The target is the lipoyl-binding domain of the glycine cleavage system H protein from Thiobacillus denitrificans: SVTVGITHHAQDLLGDMVFIENPAVGRTLAKGEECAVVESVKAASDVYAPVAGEVIAANGEVESSPESVNQDAYTAWLFKIK

The starting design is a 65-residue minibinder: GSSYRPNKAKVMKINGKYVLFASRIDENGDVSYFVPPPIKTEEELEEVIKDFEKEGFEVEEYIEQ

Predicted starting complex, target first:
């Protein structure tokens, strides 16, 4: 499987995260397809699929506590594709 | 190569926007992709590339139409 998140640079640029919308589990994504939204106090940004595949997991912990992305973006994964 | 793990970034152009995909392989061999916000201008892209190089990412310019 492939895990998808946002970069440290992205969370720094966006600021405090307030909302994360992951793709539905079971959705088939094309490479480069807009599939998730991350929203901060300053802006909202689409997340593009890095590879084609099926969404097999969405991180409920990050959706419940979006600020965890600001704490450590590289561990606060958003969703998984296979 | 003596790096403890590869950190790579690739650039794509999608519908007139630049998207950079940073990848990392963890200790279990699982691949994680990290996505910046969509990049609107070439000036912004250049700044993002510089920031990623400072973080130790090997940026590979790859634009797929």
């Amino acid at each position: 499987s492939v895990t998808v998140g946002i970069t440290h640079h992205a969370q720094d640029l966006l600021g405090d995260m307030v909302f994360i919308e992951n793709p539905a589990v079971g959705r088939t994504l094309a490479k480069g397809e807009e599939c998730a939204v991350v929203e901060s106090v300053k802006a909202a940004s689409d997340v593009y699929a890095p590879v084609a595949g099926e969404v097999i997991a969405a991180n409920g912990e990050v959706e419940s506590s979006p600020e965890s992305v600001n704490q450590d973006a590289y561990t606060a994964w958003l969703f998984k594709i296979k | 190569g003596s790096s403890y793990r590869p950190n790579k970034a690739k650039v794509m152009k999608i519908n007139g926007k630049y998207v950079l995909f940073a990848s990392r392989i963890d200790e279990n061999g699982d691949v994680s992709y990290f996505v910046p916000p969509p990049i609107k201008t070439e000036e912004e892209l250049e700044e993002v590339i510089k920031d990623f190089e400072k973080e130790g990412f090997e940026v590979e310019e790859y634009i797929e139409q």

The site centers on a target strand running from Val2 to Ile6. The binder's third strand lies alongside it, with Val31, Tyr33 and Val35 making backbone hydrogen bonds to target Thr3, Gly5 and Thr7. Around this pairing, the target presents a surface formed by Tyr48, Ala49 and Pro50, a helix beginning near His9, and loops bearing Lys31 and Tyr74.

All structures and binding effects here are computed estimates, and none has been measured. Each trial mutates the baseline, the best design so far, which is initially the starting design.

Trial 1 changes Phe21 to Asp and Tyr33 to Asn. Carrying these mutations, the binder is predicted to bind worse than the baseline. Phe21 originally rests on target Tyr48, Ala49 and Pro50, and Tyr33 on target Val2, Pro50 and Val51. The variant has no reliable placement, plausibly because small polar side chains cover this nonpolar surface poorly.

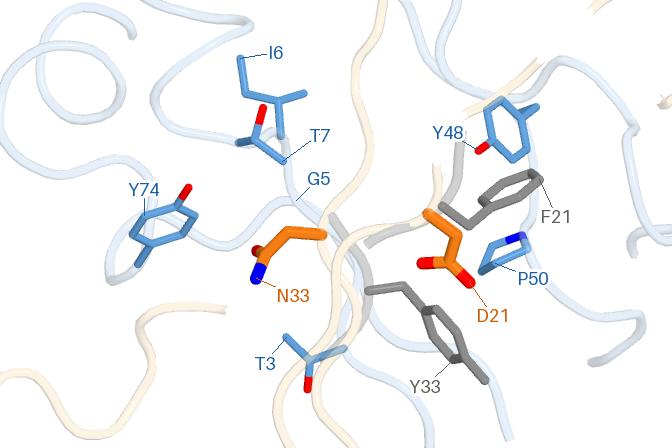
Phe21 to Asp and Tyr33 to Asn near target Thr3, Tyr48 and Pro50, with old side chains gray, new ones orange and target residues blue. These views use one predicted model apiece and draw its polar contacts as dashes; the description keeps to bonds found in a majority of the models.

Trial 2 changes Lys10 to Phe and Glu64 to Gln. Predicted affinity, with the baseline as reference, increases sharply. Position 10, in the first strand, has no lasting target contact either way, and loop position 64 loses its salt bridge to target Lys31. Elsewhere, binder Leu20 gains a backbone hydrogen bond to target Tyr48 and Val35 settles against target Tyr48 and Pro50, while some other packing disappears. These changes do not clearly explain the gain. Both mutations enter the baseline.

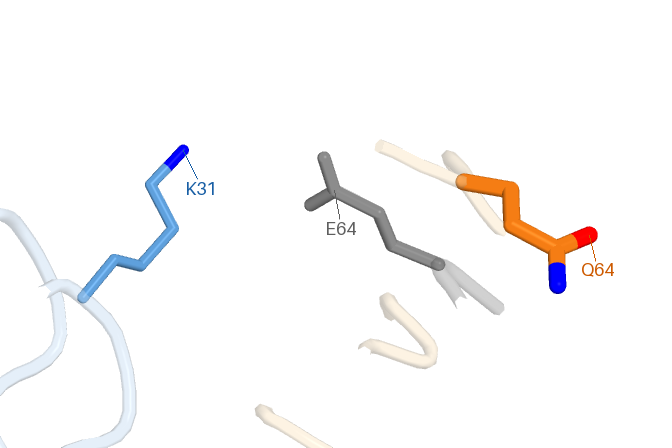
Glu64 to Gln, shown with target Lys31.

Trial 3 changes Phe34 to Tyr. With this mutation installed, the binder is expected to prove far inferior. Both rings sit in the third strand against target Gly5, Ile6, Thr7 and Tyr74, and tyrosine adds a hydrogen bond to the backbone of that Tyr74. Burying a hydroxyl may cost more than the bond repays, though the contacts themselves show no defect.

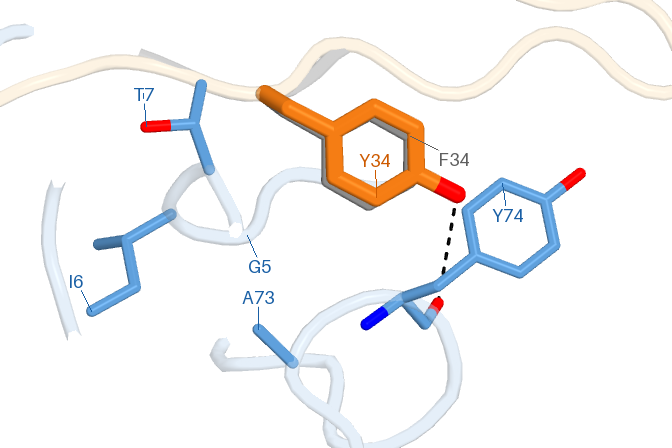
Phe34 to Tyr beside target Gly5, Ile6, Thr7 and Tyr74.

Trial 4 changes Val31 to Trp and Val35 to Tyr. These mutations yield a binder predicted to grip the target less firmly than the baseline. Both valines hydrogen-bond to the target through their backbones. Their replacements lose those bonds, with Trp31 leaning on target Thr3 and Tyr35 on target His9 and Ala10, and the binder shifts. The larger rings probably disturb the strand pairing.

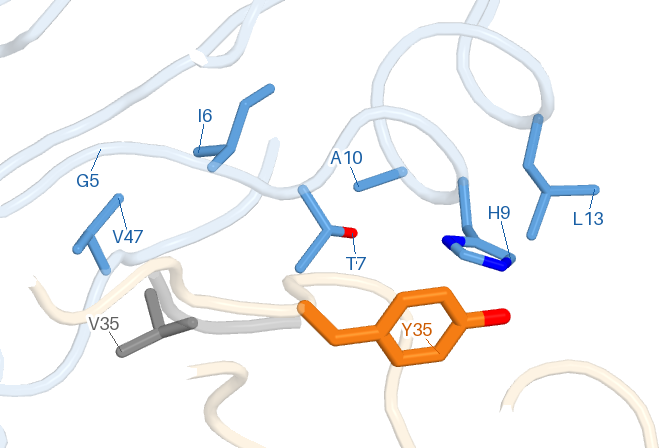
Val35 to Tyr near target Gly5, Thr7, His9 and Ala10.

Trial 5 changes Ile14 to Tyr and Lys17 to Ile. The resulting binder is predicted to bind much worse than the baseline. Ile14, in the first strand, packs against target Lys31, and Lys17, in the second, hydrogen-bonds to the backbone of target Gly32. Isoleucine's side chain cannot make that bond, and tyrosine may crowd the loop, but the variant's position is too uncertain to tell.

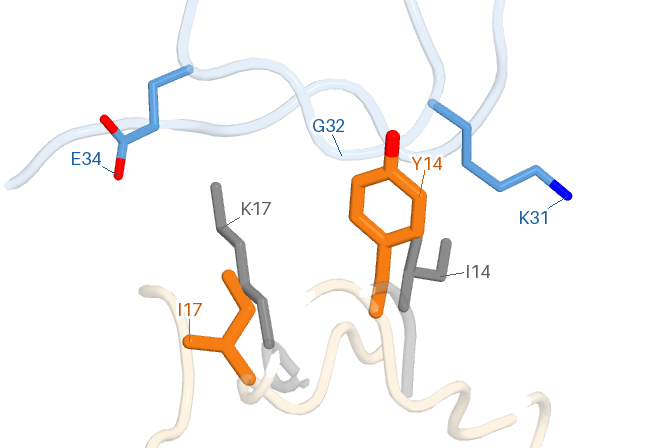
Ile14 to Tyr and Lys17 to Ile, overlaid on the earlier design's pose near target Lys31, Gly32 and Glu34.

Trial 6 changes Phe34 to Tyr and Glu55 to Leu. Computed affinity decreases relative to the baseline. Tyr34 makes the same contacts as in trial 3. Helical Glu55 touches target His8 and hydrogen-bonds to target Tyr74, whereas leucine keeps neither contact. The decline is milder than with Tyr34 alone, for reasons the contacts leave unclear.

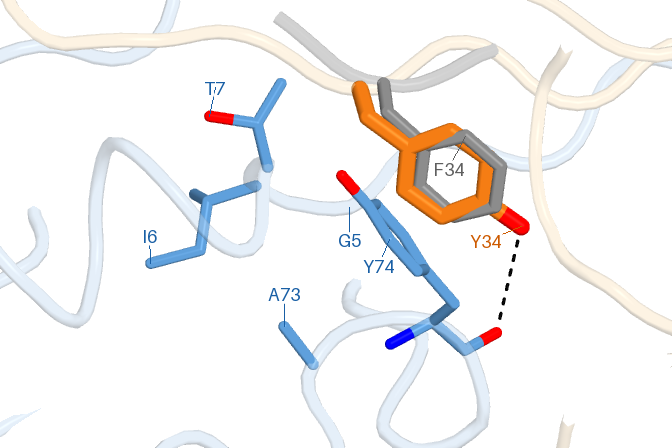
Phe34 to Tyr among target Gly5, Ile6, Thr7, Ala73 and Tyr74.

Trial 7 changes Arg24 to Glu. With glutamate installed, the model predicts a far inferior binder. Arg24 reaches from the second strand to lie against target Tyr74, while the variant finds no dependable binding position. Arginine suits an aromatic neighbor, and a shorter, negative side chain may both lose that fit and be repelled by this acidic target.

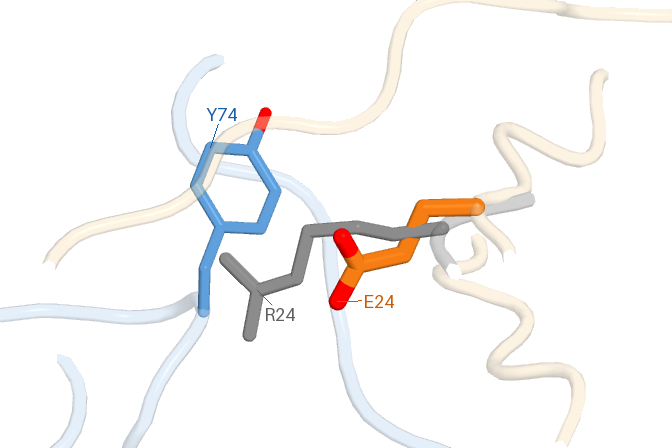
Arg24 to Glu, shown with target Tyr74.

Trial 8 changes Ser3 to Asn and Pro37 to Leu. The pair yields a binder expected to grip the target much more firmly. Position 3 makes no persistent contact in either form. In the loop after the third strand, Pro37 touches only target Ala10, whereas leucine also reaches target Leu13 and Leu14. Binder Pro38 gains packing against target Asp46 and Tyr48. Better coverage of the nonpolar helix face is the likely explanation, although Leu37 is not tested alone. Both mutations are carried forward.

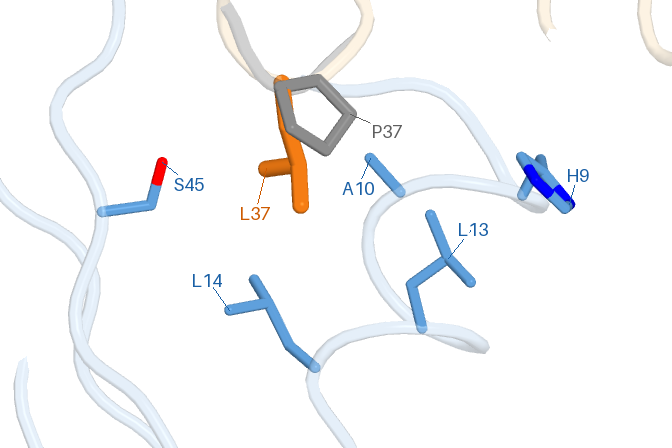
Pro37 to Leu beside target Ala10, Leu13 and Leu14.

Trial 9 changes Pro36 to Asp. Carrying it, the binder is predicted to bind better than the baseline. This loop proline only grazes the target, but aspartate hydrogen-bonds to target Thr7, His9 and the backbone of Ala10. A short carboxylate suits the start of a helix, where backbone NH groups lack partners. That fit appears to outweigh the hydrogen bonds lost at binder Lys17 and Leu20. Asp36 joins the baseline.

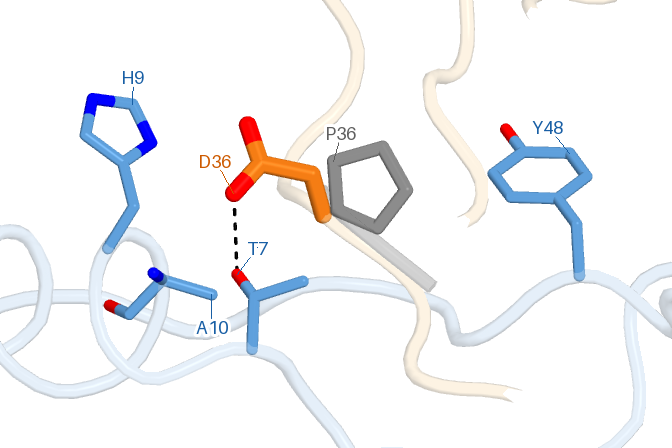
Pro36 to Asp beside target Thr7, His9 and Ala10.

Trial 10 changes Lys50 to Ala and Phe52 to His, both in the binder's helix. Predicted affinity falls steeply from the baseline. Position 50 stays clear of the target, and His52 packs against target Thr7 and His9 as phenylalanine does. However, binder Asp36 loses its bond to the backbone of target Ala10. The more polar ring may support that neighboring loop less well.

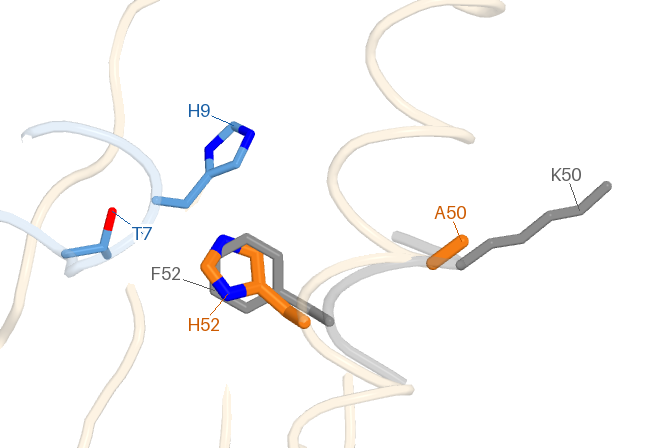
Phe52 to His and Lys50 to Ala, shown with target Thr7 and His9.

Trial 11 changes Tyr4 to Arg and Asp30 to Glu. With these installed, the binder is expected to prove about equivalent to the baseline. Loop position 4 loses its packing against target Thr75, and position 30 its faint touch on target Ser1, while binder Arg24 gains a hydrogen bond to the backbone of target Tyr74. The lost contacts seem dispensable or compensated. Neither mutation is kept.

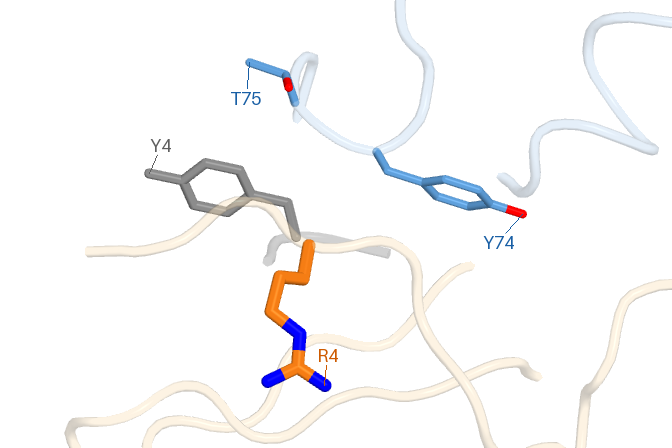
Tyr4 to Arg near target Tyr74 and Thr75.

Trial 12 changes Ile14 to Thr and Tyr33 to Asn. These yield a binder predicted to grip much less firmly. Thr14 retains packing against target Gly32 and Tyr48 and adds a bond to the Gly32 backbone. Asn33 preserves the strand pairing and still touches target Pro50, but no longer reaches target Val2 or Val51. Binder Phe21 also leaves target Tyr48. The lost nonpolar packing is a likely cause.

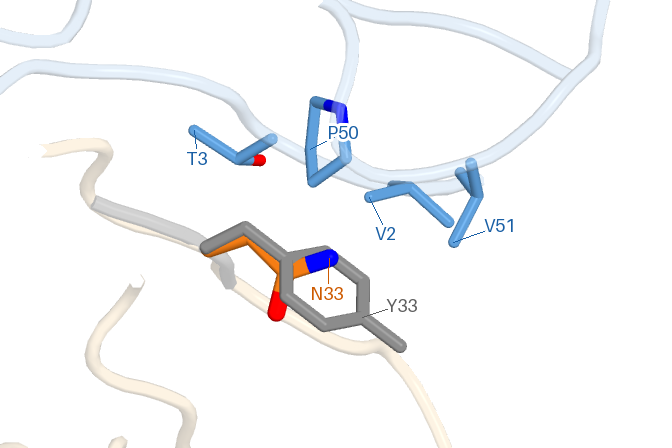
Tyr33 to Asn near target Val2, Thr3, Pro50 and Val51.

Trial 13 changes Tyr33 to Ser and Asp36 to Ala. Carrying both, the binder is computed to bind far worse than the baseline. Serine, like asparagine, keeps the backbone bonds but abandons target Val2 and Val51. Alanine loses aspartate's hydrogen bonds and merely brushes target Thr7 and Ala10. Either loss could contribute.

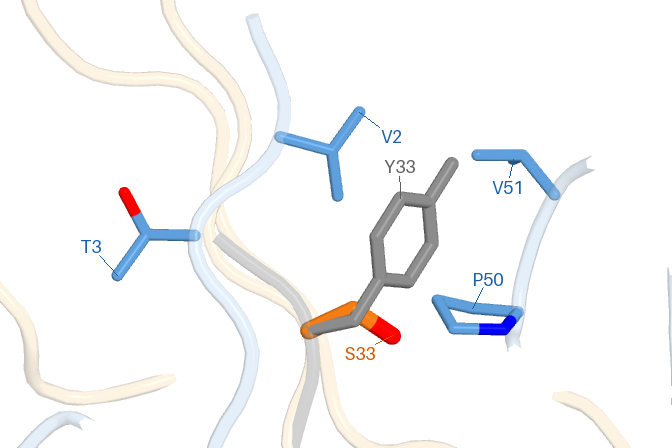
Tyr33 to Ser near target Val2, Thr3, Pro50 and Val51.

Trial 14 changes Ala22 to Thr and Val48 to Ala. Expected affinity decreases against the baseline. Position 22, in the second strand, has only marginal contact in either form. In the binder's helix, Val48 packs against target His9, which alanine scarcely reaches. The binder's N-terminal loop also loses contact with target Tyr74 and Thr75. Despite some new contacts, this thinner packing may explain the decline.

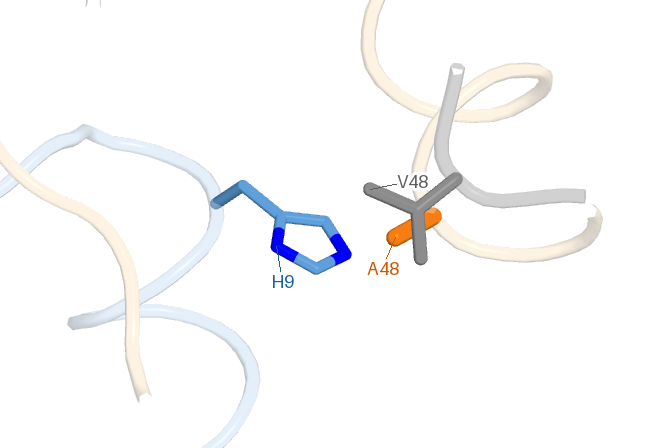
Val48 to Ala beside target His9.

Trial 15 changes Phe21 to Trp and Asp36 to Ala. With these installed, the binder is predicted to prove markedly inferior. Tryptophan keeps the packing against target Tyr48, Ala49 and Pro50 and adds a bond to the Tyr48 backbone. Ala36 again forfeits the hydrogen bonds at the target helix. That loss is the more evident explanation, so tryptophan's own effect remains unknown.

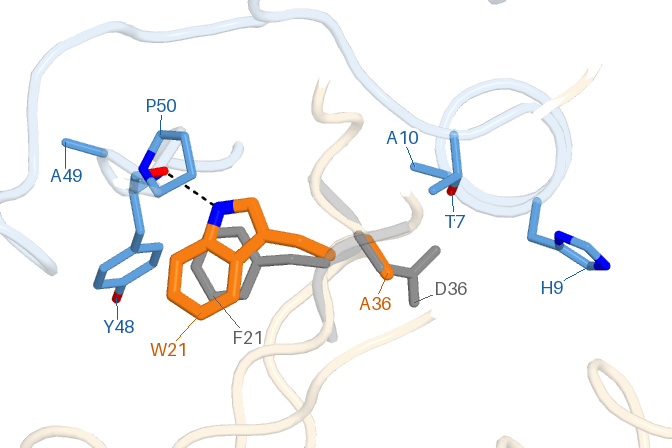
Phe21 to Trp near target Tyr48, Ala49 and Pro50, and Asp36 to Ala near target Thr7, His9 and Ala10.

Trial 16 changes Phe34 to Ser and Leu37 to Val. These yield a binder with a weaker predicted grip than the baseline. Ser34 still touches target Ile6, Thr7 and Tyr74 but loses Gly5, while Val37 keeps target Ala10 and Leu14 but loses Leu13. Both side chains shrink, probably leaving their sites underfilled.

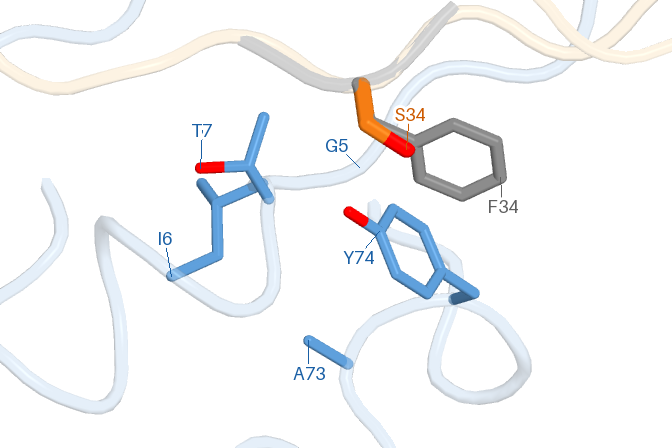
Phe34 to Ser beside target Gly5, Ile6, Thr7 and Tyr74.

Trial 17 changes Val48 to Arg. Carrying arginine, the binder is expected to bind worse than the baseline. Both side chains pack against target His9, so the contacts do not explain the difference. Together with the alanine variant, this suggests a preference for a compact nonpolar group large enough to reach the histidine.

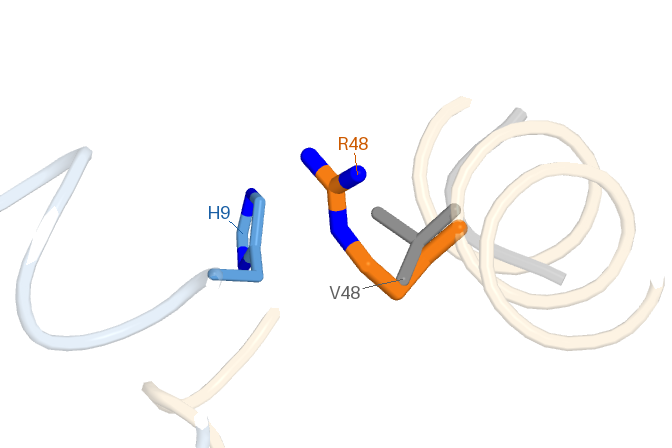
Val48 to Arg beside target His9.

Trial 18 changes Asp36 to Leu and Pro38 to Arg. Predicted affinity drops far below the baseline. Leu36 packs against target His9 and Ala10 but cannot replace aspartate's hydrogen bonds. Arg38 gives up proline's contact with target Tyr48, and binder Leu37 slips off target Ala10 and Leu13. The whole loop appears to fit less well.

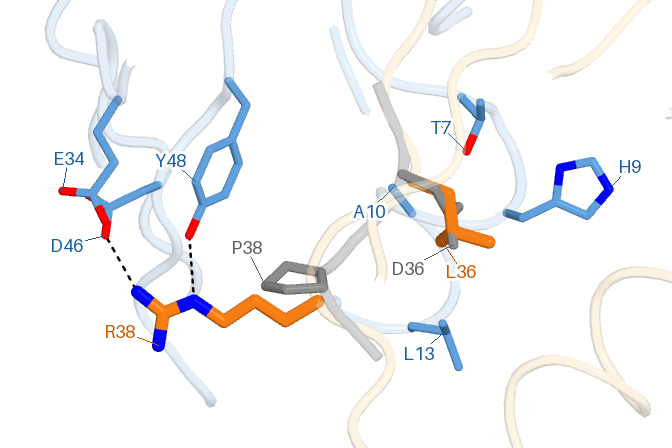
Asp36 to Leu and Pro38 to Arg near target Thr7, His9, Ala10 and Tyr48.

The best design comes from trial 9 and is predicted, with a confidently modelled interface, to bind far better than the start. It carries Ser3 to Asn, Lys10 to Phe, Pro36 to Asp, Pro37 to Leu and Glu64 to Gln: GSNYRPNKAFVMKINGKYVLFASRIDENGDVSYFVDLPIKTEEELEEVIKDFEKEGFEVEEYIQQ

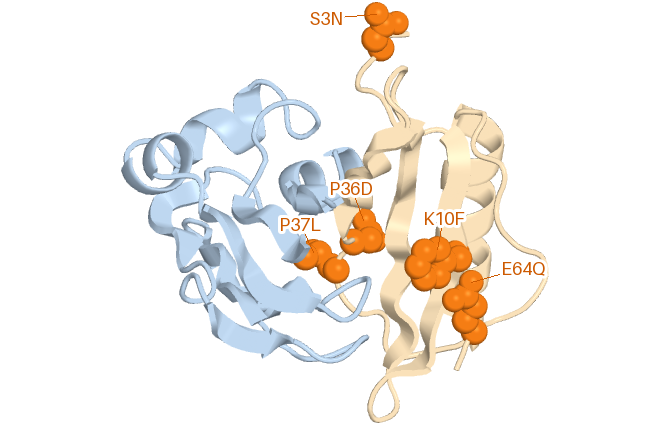
The final complex, with the target pale blue, the binder pale orange and side chains that differ from the start as orange spheres.

For this target, the predictions favor a binder strand paired with target Thr3, Gly5 and Thr7, with compact valines at binder positions 31 and 35. They favor aromatic side chains at binder positions 21 and 33, covering the target's Tyr48 to Val51 stretch and Val2, and phenylalanine at 34 against target Gly5 and Tyr74. At the target helix, they favor Asp36 to accept hydrogen bonds, Leu37 to cover the nonpolar face, and Val48 and Phe52 to pack against target His9.

The clearest changes to avoid, each tested alone, are tyrosine at binder position 34, glutamate at 24 and arginine at 48. Paired mutations also argue, less directly, against small polar residues at 33, bulky rings in place of the strand valines, and removing the carboxylate at 36. In these predictions, an extra hydrogen bond is no guarantee of improvement, and the one single mutation that helps places an acceptor at the start of the target helix.